# Swap-by-swap changes to a nanobody against an Empedobacter XRE family regulator

The target is an XRE family transcriptional regulator from Empedobacter, possibly just one domain of it.

Target sequence: MNHIKILYQKSGCKTIKEFSELVDVPKRTIEDYLYKENKLPLHIFIKVCTAIGIDFESWFNEQIKQ

Starting nanobody: QVQLQESGGGLVQAGGSLRLSCAASGRTDSLWYMGWFRQAPGKEREFVAAVGLIEGDTYYADSVKGRFTISRDNAKNTVFLQMNSLKPEDTAVYYCAGLTSPKSNVPSGEYAYWGKGTQVTVSS

Folding the sequences together gives this model.
């Protein structure tokens, strides 16, 4: 599972073009992360989270279950 | 999978400086981001700073911008927090945190890892 794929799903956008315009990241860049499953740079992860209203810090708040 | 160990906490006077370190071990190639959180007595844990392990890009909470600098040493899997112009309100336990890729089919927490914390106390 890739962070950018989860963020795309949470955005509610129907197309990558729509998502690209919402988060202000070039379509080709989004496609590279989605297709190649590359690690997402922090500044892009935060930019996308901010644009779609996701709390970036919540991703760190997961705890290891007993 | 990933173990995080903080060091460098202590007692310092207001206006002083302190440098925290966080050493990562285990499957460190799985880490995407590392960062720092802090928790003062009676308060919720709050975000301080993070750094991306691919590009070295950084992100800071507004309360620490211009005073704190996060950095890393890729050769040693170590992340640093340089804290300058310290204030009594910076007093807290500081936790190192690491984030890997989420895995929908595996137990929760496999993608977020925490150190045990290091105490920073800033006296007036």
């Amino acid at each position: 599972m890739n962070h950018i794929k989860i963020l795309y799903q949470k955005s509610g956008c129907k197309t990558i073009k729509e998502f690209s315009e919402l988060v202000d990241v070039p379509k080709r860049t989004i496609e590279d992360y989605l297709y190649k499953e590359n690690k997402l740079p922090l500044h892009i992860f935060i930019k996308v989270c901010t644009a779609i209203g996701i709390d970036f810090e919540s991703w760190f708040n997961e705890q290891i279950k007993q | 999978q990933v173990q995080l160990q903080e060091s460098g906490g202590g007692l310092v006077q207001a206006g002083g400086s302190l440098r925290l370190s966080c050493a990562a071990s285990g499957r460190t190639d799985s880490l995407w981001y590392m960062g720092w959180f802090r928790q003062a007595p009676g308060k919720e844990r709050e975000f301080v700073a993070a750094v991306g392990l691919i590009e070295g890009d950084t992100y800071y909470a507004d309360s620490v911008k211009g005073r704190f600098t996060i950095s890393r040493d890729n050769a040693k899997n170590t992340v640093f927090l340089q804290m300058n112009s310290l204030k009594p309100e910076d007093t807290a336990v500081y936790y190192c945190a690491g984030l890997t890729s989420p895995k929908s089919n595996v137990p929760s927490g496999e993608y977020a890892y925490w150190g045990k914390g290091t105490q920073v106390t800033v006296s007036s």

All structures and binding effects here are computed rather than measured, so they may be mistaken.

1. The first mutant is p.Ile54Phe (numbering runs sequentially along each chain), in CDR2, where the binder's Ile54 rests against target Lys39. Put simply, the swap is predicted to make the binder stick more tightly, and this mutant becomes the incumbent. Phe54 still meets Lys39, while binder Arg45 gains a hydrogen bond to the target's Ile64 backbone and binder Tyr111 gains one to target Gln63. The local contact does not explain the benefit, which may be indirect.

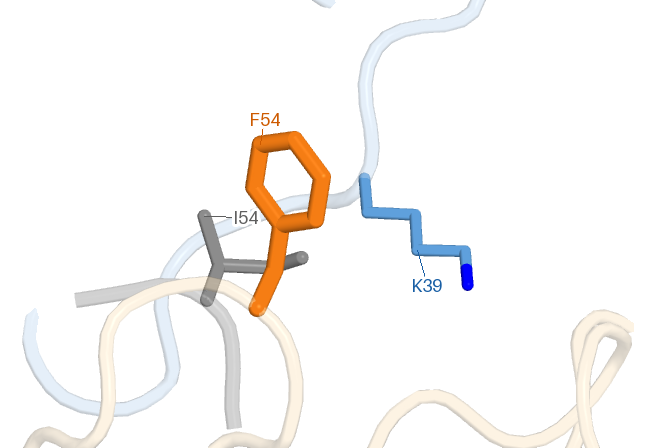
The p.Ile54Phe swap beside target Lys39, with the old side chain gray, the new one orange and the target blue. Only one of the repeated predictions is pictured each time, with dashes for its possible hydrogen bonds; some don't hold up in repeat predictions, and the text doesn't count them.

2. Next is p.Tyr59Arg/p.Leu99Ile/p.Pro102Ile/p.Tyr111Trp. In CDR2, Tyr59 contacts target Ile46, Phe56 and Glu57. In CDR3, Leu99 meets target Trp59, Phe60 and Gln63, Pro102 meets target His3 and Ile6, and Tyr111 hydrogen-bonds to Gln63. In short, predicted binding goes up, and all four swaps carry forward. Arg59 keeps Ile46 and Phe56, Ile99 trades Gln63 for His3, and Ile102 lies against target Asn2 and His3. Trp111 spreads across target His3, Ile6, Trp59, Gln63 and Ile64 and hydrogen-bonds to the Trp59 backbone. Its broad indole plausibly helps, but this mutant cannot apportion the credit.

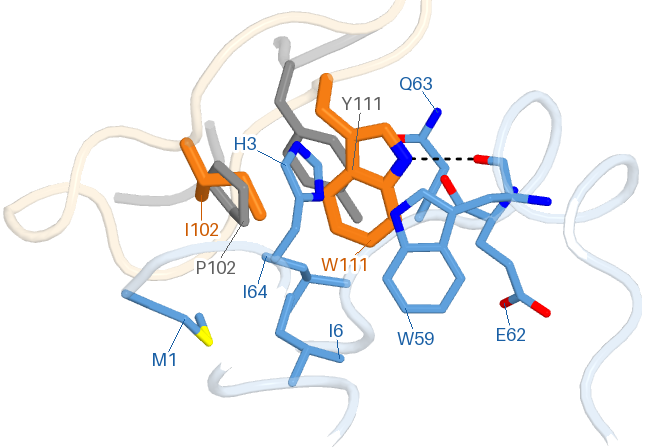
The p.Tyr111Trp and p.Pro102Ile swaps with target His3, Ile6, Trp59, Gln63 and Ile64.

3. In p.Asp29Leu/p.Ile99Trp, the outgoing CDR1 Asp29 makes a backbone hydrogen bond to target Lys39, and Ile99 sits against target His3, Trp59 and Phe60. Once these swaps are in, the modelled binder is far weaker, so the incumbent stays. Leu29 has no lasting contact. Trp99 additionally reaches target Phe45 and Gln63, but the nanobody shifts and its Trp32 loses target His3, Lys39 and Leu40. The indole may be too bulky here, though the swap at 29 could contribute.

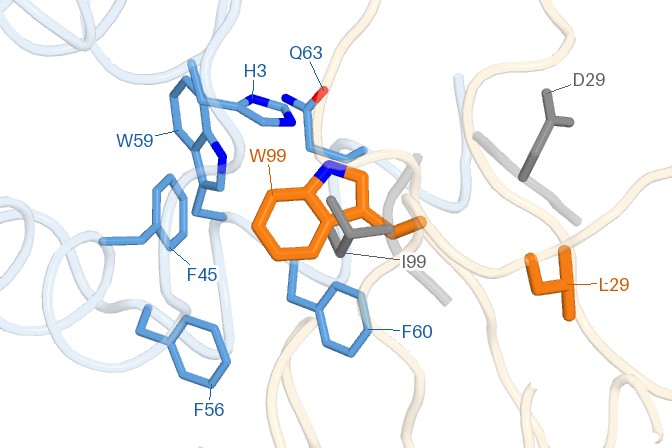
The p.Ile99Trp and p.Asp29Leu swaps with target His3, Phe45, Trp59, Phe60 and Gln63.

4. The mutant p.Leu31Asn/p.Tyr33Gly/p.Ser101Leu/p.Ser104Arg alters CDR1 and CDR3. Binder Tyr33 hydrogen-bonds to the target's Leu40 backbone and nestles against its Leu40, Leu42 and Phe45. Leu31, Ser101 and Ser104 only graze target Lys39, His3 and Met1, respectively. Relative to the incumbent, predicted binding deteriorates sharply, and the swaps are dropped. No reliable binding arrangement emerges. Losing the tyrosine ring from a hydrophobic patch is a likely cause, though it is not tested alone.

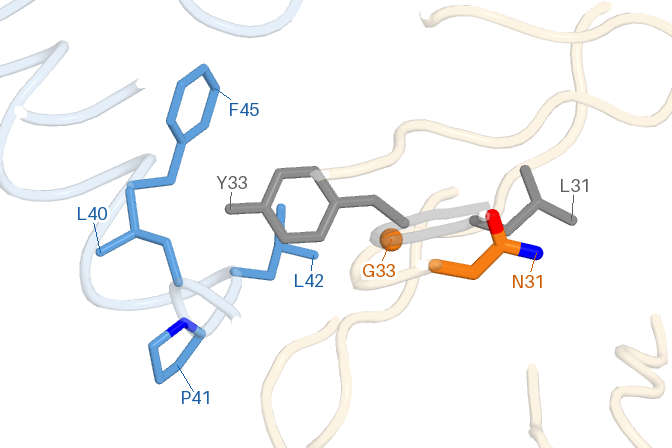
The p.Tyr33Gly and p.Leu31Asn swaps with target Leu40, Pro41, Leu42 and Phe45.

5. With p.Ile99Lys/p.Trp111Tyr, both outgoing CDR3 residues lean on target His3 and Trp59. This mutant is expected to engage the target much less strongly than the incumbent, which stays. Its placement is too uncertain to read contacts from. Lysine would bring a charge into a largely aromatic patch, and tyrosine covers less surface than tryptophan, so either could hurt.

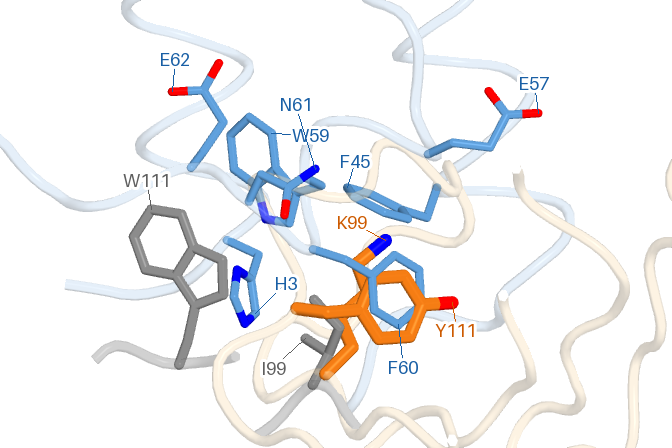
The p.Trp111Tyr/p.Ile99Lys mutant laid onto the earlier design's pose, with target His3, Phe45, Trp59 and Phe60.

6. The single swap p.Ser101Asp replaces a CDR3 serine that just brushes target His3. The calculation suggests essentially unchanged binding, and the incumbent stays. Asp101 is equally marginal, and binder Leu31 gains a backbone hydrogen bond to target Lys39. Position 101 probably touches too little for the added charge to matter.

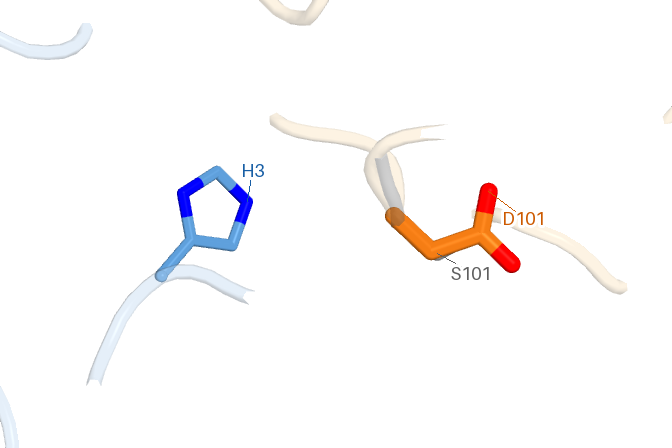
The p.Ser101Asp swap beside target His3.

7. In p.Ser101Thr/p.Glu110Asp, the same serine changes along with CDR3 Glu110, which lies against target Gln63. Simply put, the pair is predicted to loosen binding greatly, and neither swap is kept. The model cannot place this mutant reliably, so contacts offer no explanation. The shorter aspartate might lose reach, or branched threonine might disturb the loop, conservative as both swaps look.

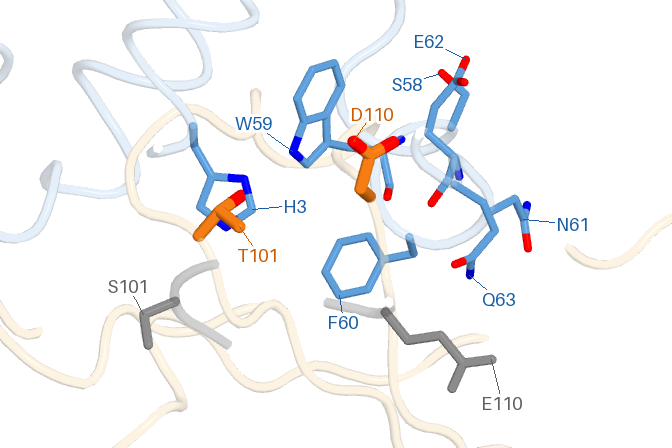
The p.Glu110Asp/p.Ser101Thr mutant laid onto the earlier design's pose, with target His3, Trp59, Phe60 and Gln63.

8. The swap p.Thr58Ala trims a CDR2 residue that skims target Leu42. In summary, predicted binding hardly moves, and the incumbent keeps its threonine. Ala58 skims Leu42 too, suggesting that the threonine's hydroxyl and methyl add little to the interface.

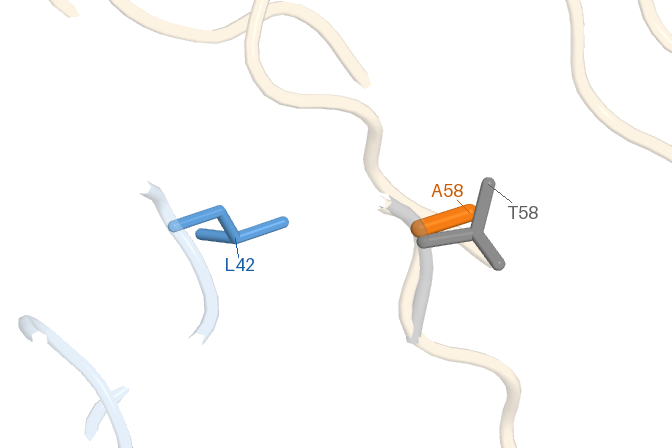
The p.Thr58Ala swap beside target Leu42.

9. Next comes p.Asp29Phe/p.Phe54Ile/p.Thr100Val/p.Ile102Pro. Binder Asp29 and Phe54 contact target Lys39, Thr100 makes a backbone hydrogen bond to target His3, and Ile102 meets target Asn2 and His3. With these introduced, the binder becomes much weaker in the prediction, and the incumbent stands. Pro102 retains both neighbors, but Phe29 and Ile54 make no stable contact and Val100 only grazes His3. Binder Trp32, Glu55 and Ile99 also lose target Leu40, Pro41 and His3, respectively. Small losses across all three loops may be adding up.

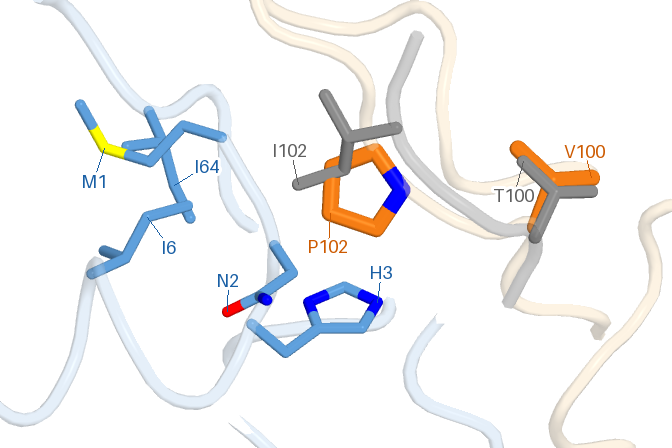
The p.Ile102Pro and p.Thr100Val swaps with target Met1, Asn2, His3 and Ile6.

10. In p.Leu31Thr/p.Tyr33Asn/p.Gly109Asp/p.Trp111Arg, Leu31 and Gly109 lightly touch target Lys39 and Gln63, respectively. Tyr33 covers target Leu40, Leu42 and Phe45, and Trp111 covers the patch around target Trp59. Against the incumbent, computed binding falls steeply, and the mutant is set aside. The nanobody shifts, leaving Thr31 and Asn33 with glancing contacts and Asp109 and Arg111 with none that last. Replacing two aromatics with polar side chains probably removes much of the hydrophobic fit.

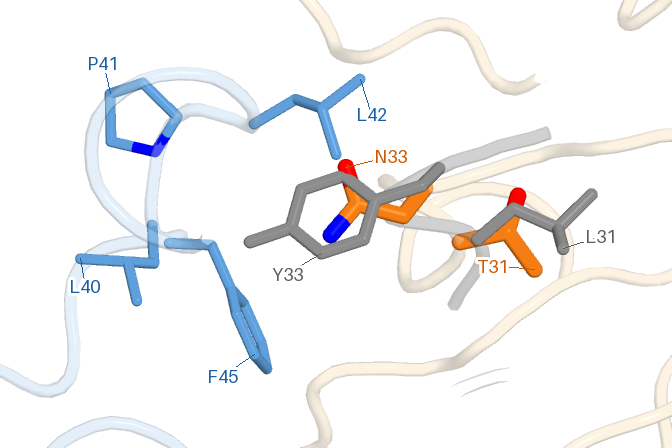
The p.Tyr33Asn and p.Leu31Thr swaps with target Leu40, Pro41, Leu42 and Phe45.

11. The swap p.Trp111Phe changes only the residue that spans target His3, Ile6, Trp59, Gln63 and Ile64. This mutant is predicted to engage less strongly than the incumbent, so tryptophan stays. Phe111 retains only Gln63, and binder Ala112 and Trp114 come off target Phe60, despite some new contacts elsewhere. An aromatic ring alone seems insufficient: phenylalanine is smaller and lacks the indole NH that can bond to the target's Trp59 backbone.

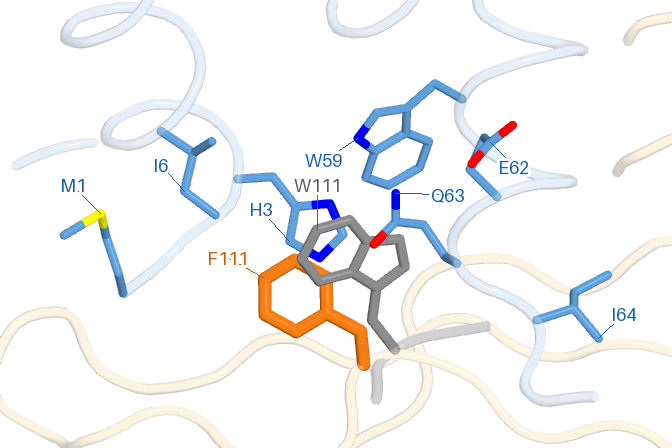
The p.Trp111Phe swap with target His3, Ile6, Trp59, Gln63 and Ile64.

12. In p.Asp29Phe/p.Gly52Asp/p.Asp57Leu/p.Ser104Asn, CDR2 Asp57 hydrogen-bonds to the backbone of target Leu42 and His43 and to the His43 side chain. Asp29 bonds through its backbone to target Lys39, while Gly52 and Ser104 brush target Leu42 and Met1, respectively. Modelling suggests far poorer binding, and nothing carries forward. No dependable complex results. Leucine cannot replace the carboxylate's hydrogen bonds, and Asp52 may crowd Leu42, but neither explanation is isolated.

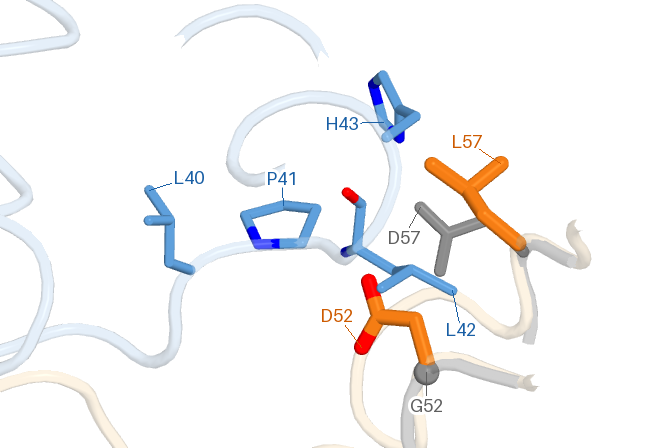
The p.Asp57Leu and p.Gly52Asp swaps laid onto the earlier design's pose, with target Leu40, Pro41, Leu42 and His43.

13. The pair p.Asp57Glu/p.Arg59Ile changes that same aspartate, bonded to target Leu42 and His43, and the arginine lying against target Ile46 and Phe56. Once both are in, the binder is expected to be far weaker, and the incumbent remains. New contacts cannot be assigned with confidence. Glutamate keeps the charge but may overshoot the hydrogen-bond geometry, and branched isoleucine may fit poorly where tyrosine and arginine both lie against the target.

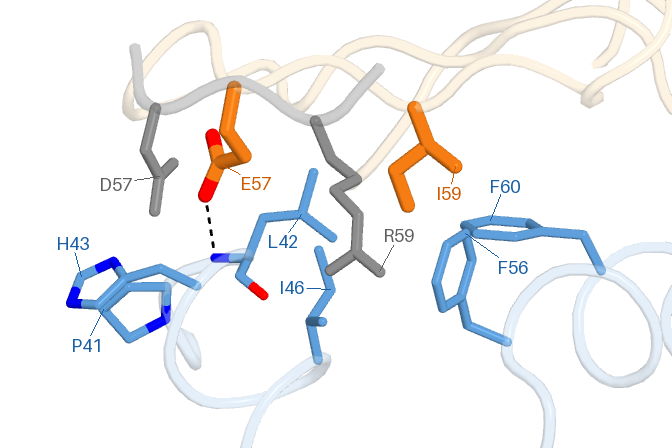
The p.Asp57Glu/p.Arg59Ile pair with target Leu42, His43, Ile46 and Phe56.

14. In the CDR3 mutant p.Val106Thr/p.Ala112Ser, Val106 has no regular target partner and Ala112 rests on target Phe60. Put simply, the pair tightens predicted binding, and this mutant becomes the incumbent. Thr106 likewise finds no partner, while Ser112 stays against Phe60 and adds a hydrogen bond to its backbone. The small hydroxyl is the likelier source of the gain, although an indirect effect of Thr106 remains possible.

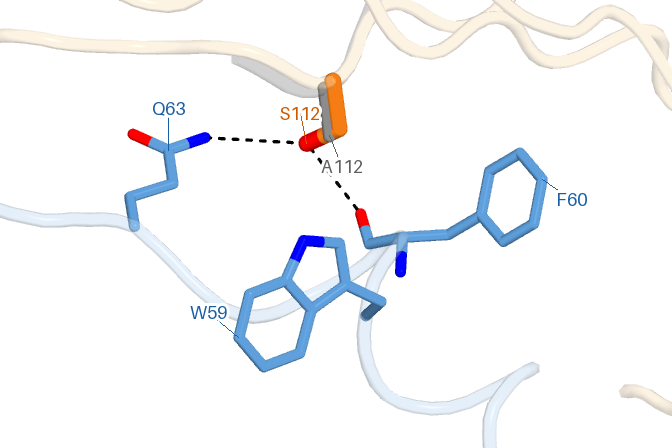
The p.Ala112Ser swap with target Trp59, Phe60 and Gln63.

15. With p.Asp29Trp/p.Lys103Arg/p.Ser108Asp/p.Ser112Leu, the outgoing Asp29 now only grazes target Lys39, binder Lys103 and Ser108 have no stable contact, and Ser112 bonds to target Phe60. In short, predicted binding goes far down, and the incumbent holds. The mutant has no trustworthy placement. Leu112 removes the hydroxyl and may be too large for a spot that accepts alanine and serine, though the other swaps could share the blame.

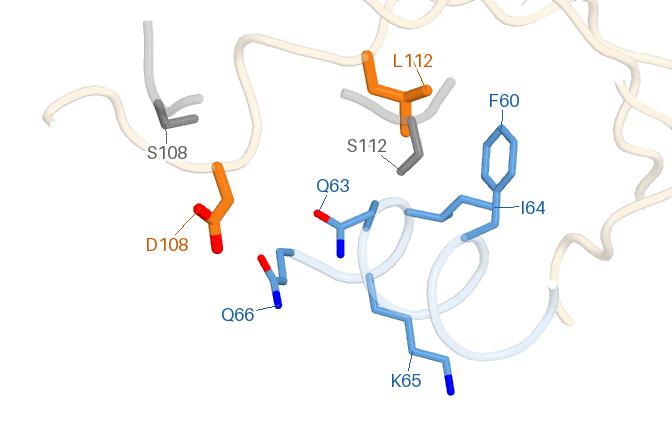
The p.Ser112Leu and p.Ser108Asp swaps with target Phe60, Gln63 and Ile64.

16. The swap p.Phe54Ser removes the CDR2 ring resting on target Lys39. Relative to the incumbent, predicted binding stays about level, and Phe54 is retained. Ser54 still meets Lys39, and binder Leu31 gains a backbone hydrogen bond to it. A ring thus seems unnecessary here, and the first mutant's gain may have come more from removing isoleucine.

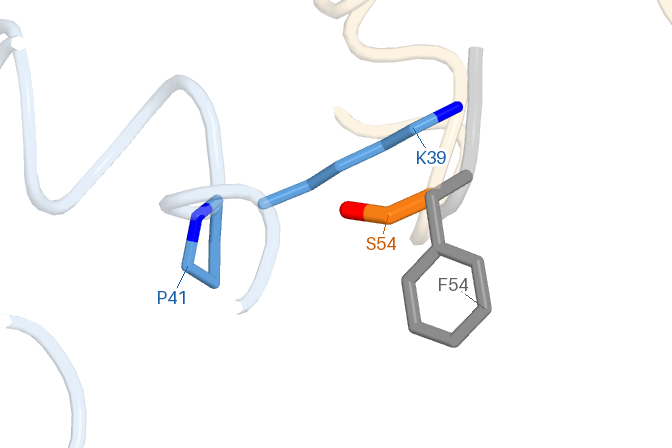
The p.Phe54Ser swap with target Lys39 and Pro41.

The best design overall is mutant 14, which carries p.Ile54Phe/p.Tyr59Arg/p.Leu99Ile/p.Pro102Ile/p.Val106Thr/p.Tyr111Trp/p.Ala112Ser. It is predicted to bind far better than the starting nanobody, with moderate confidence in the modelled interface.

Final sequence: QVQLQESGGGLVQAGGSLRLSCAASGRTDSLWYMGWFRQAPGKEREFVAAVGLFEGDTRYADSVKGRFTISRDNAKNTVFLQMNSLKPEDTAVYYCAGITSIKSNTPSGEWSYWGKGTQVTVSS

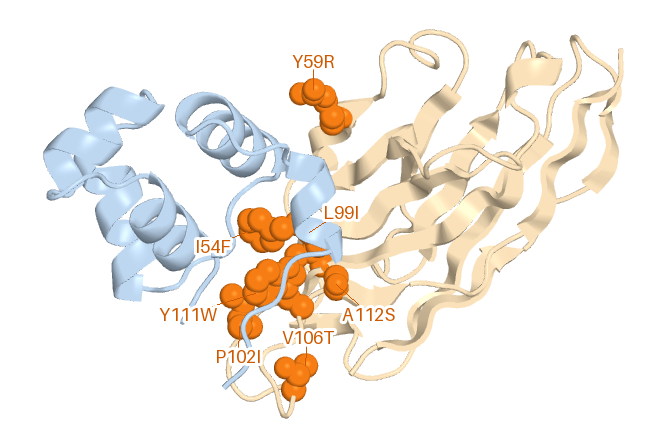
The whole final complex, with the target pale blue, the binder pale orange and side chains that differ from the start as orange spheres.

For this target, the predictions favor hydrophobic coverage combined with hydrogen bonds to exposed backbone. The clearest preference is tryptophan at binder position 111, spanning target His3, Ile6, Trp59 and Ile64. Nearby, they favor a medium aliphatic residue at 99 and a small one, apparently best as serine, at 112. Together with binder Phe37, Ala97 and Trp114, these surround target Phe60. Binder Tyr33 and Asp57 appear worth keeping for their hold on the target stretch from Leu40 to Phe45, as does the contact of binder Trp32 with target His3, Lys39 and Leu40. The preferences at 33, 57, 99 and 112 rest on combined swaps, so they are less certain.

Binder positions 54, 58 and 101 tolerate serine, alanine and aspartate, respectively. The predictions argue against shrinking the aromatics at 33 and 111, adding bulk or charge at 99, putting a large residue at 112, or replacing the short carboxylate at 57.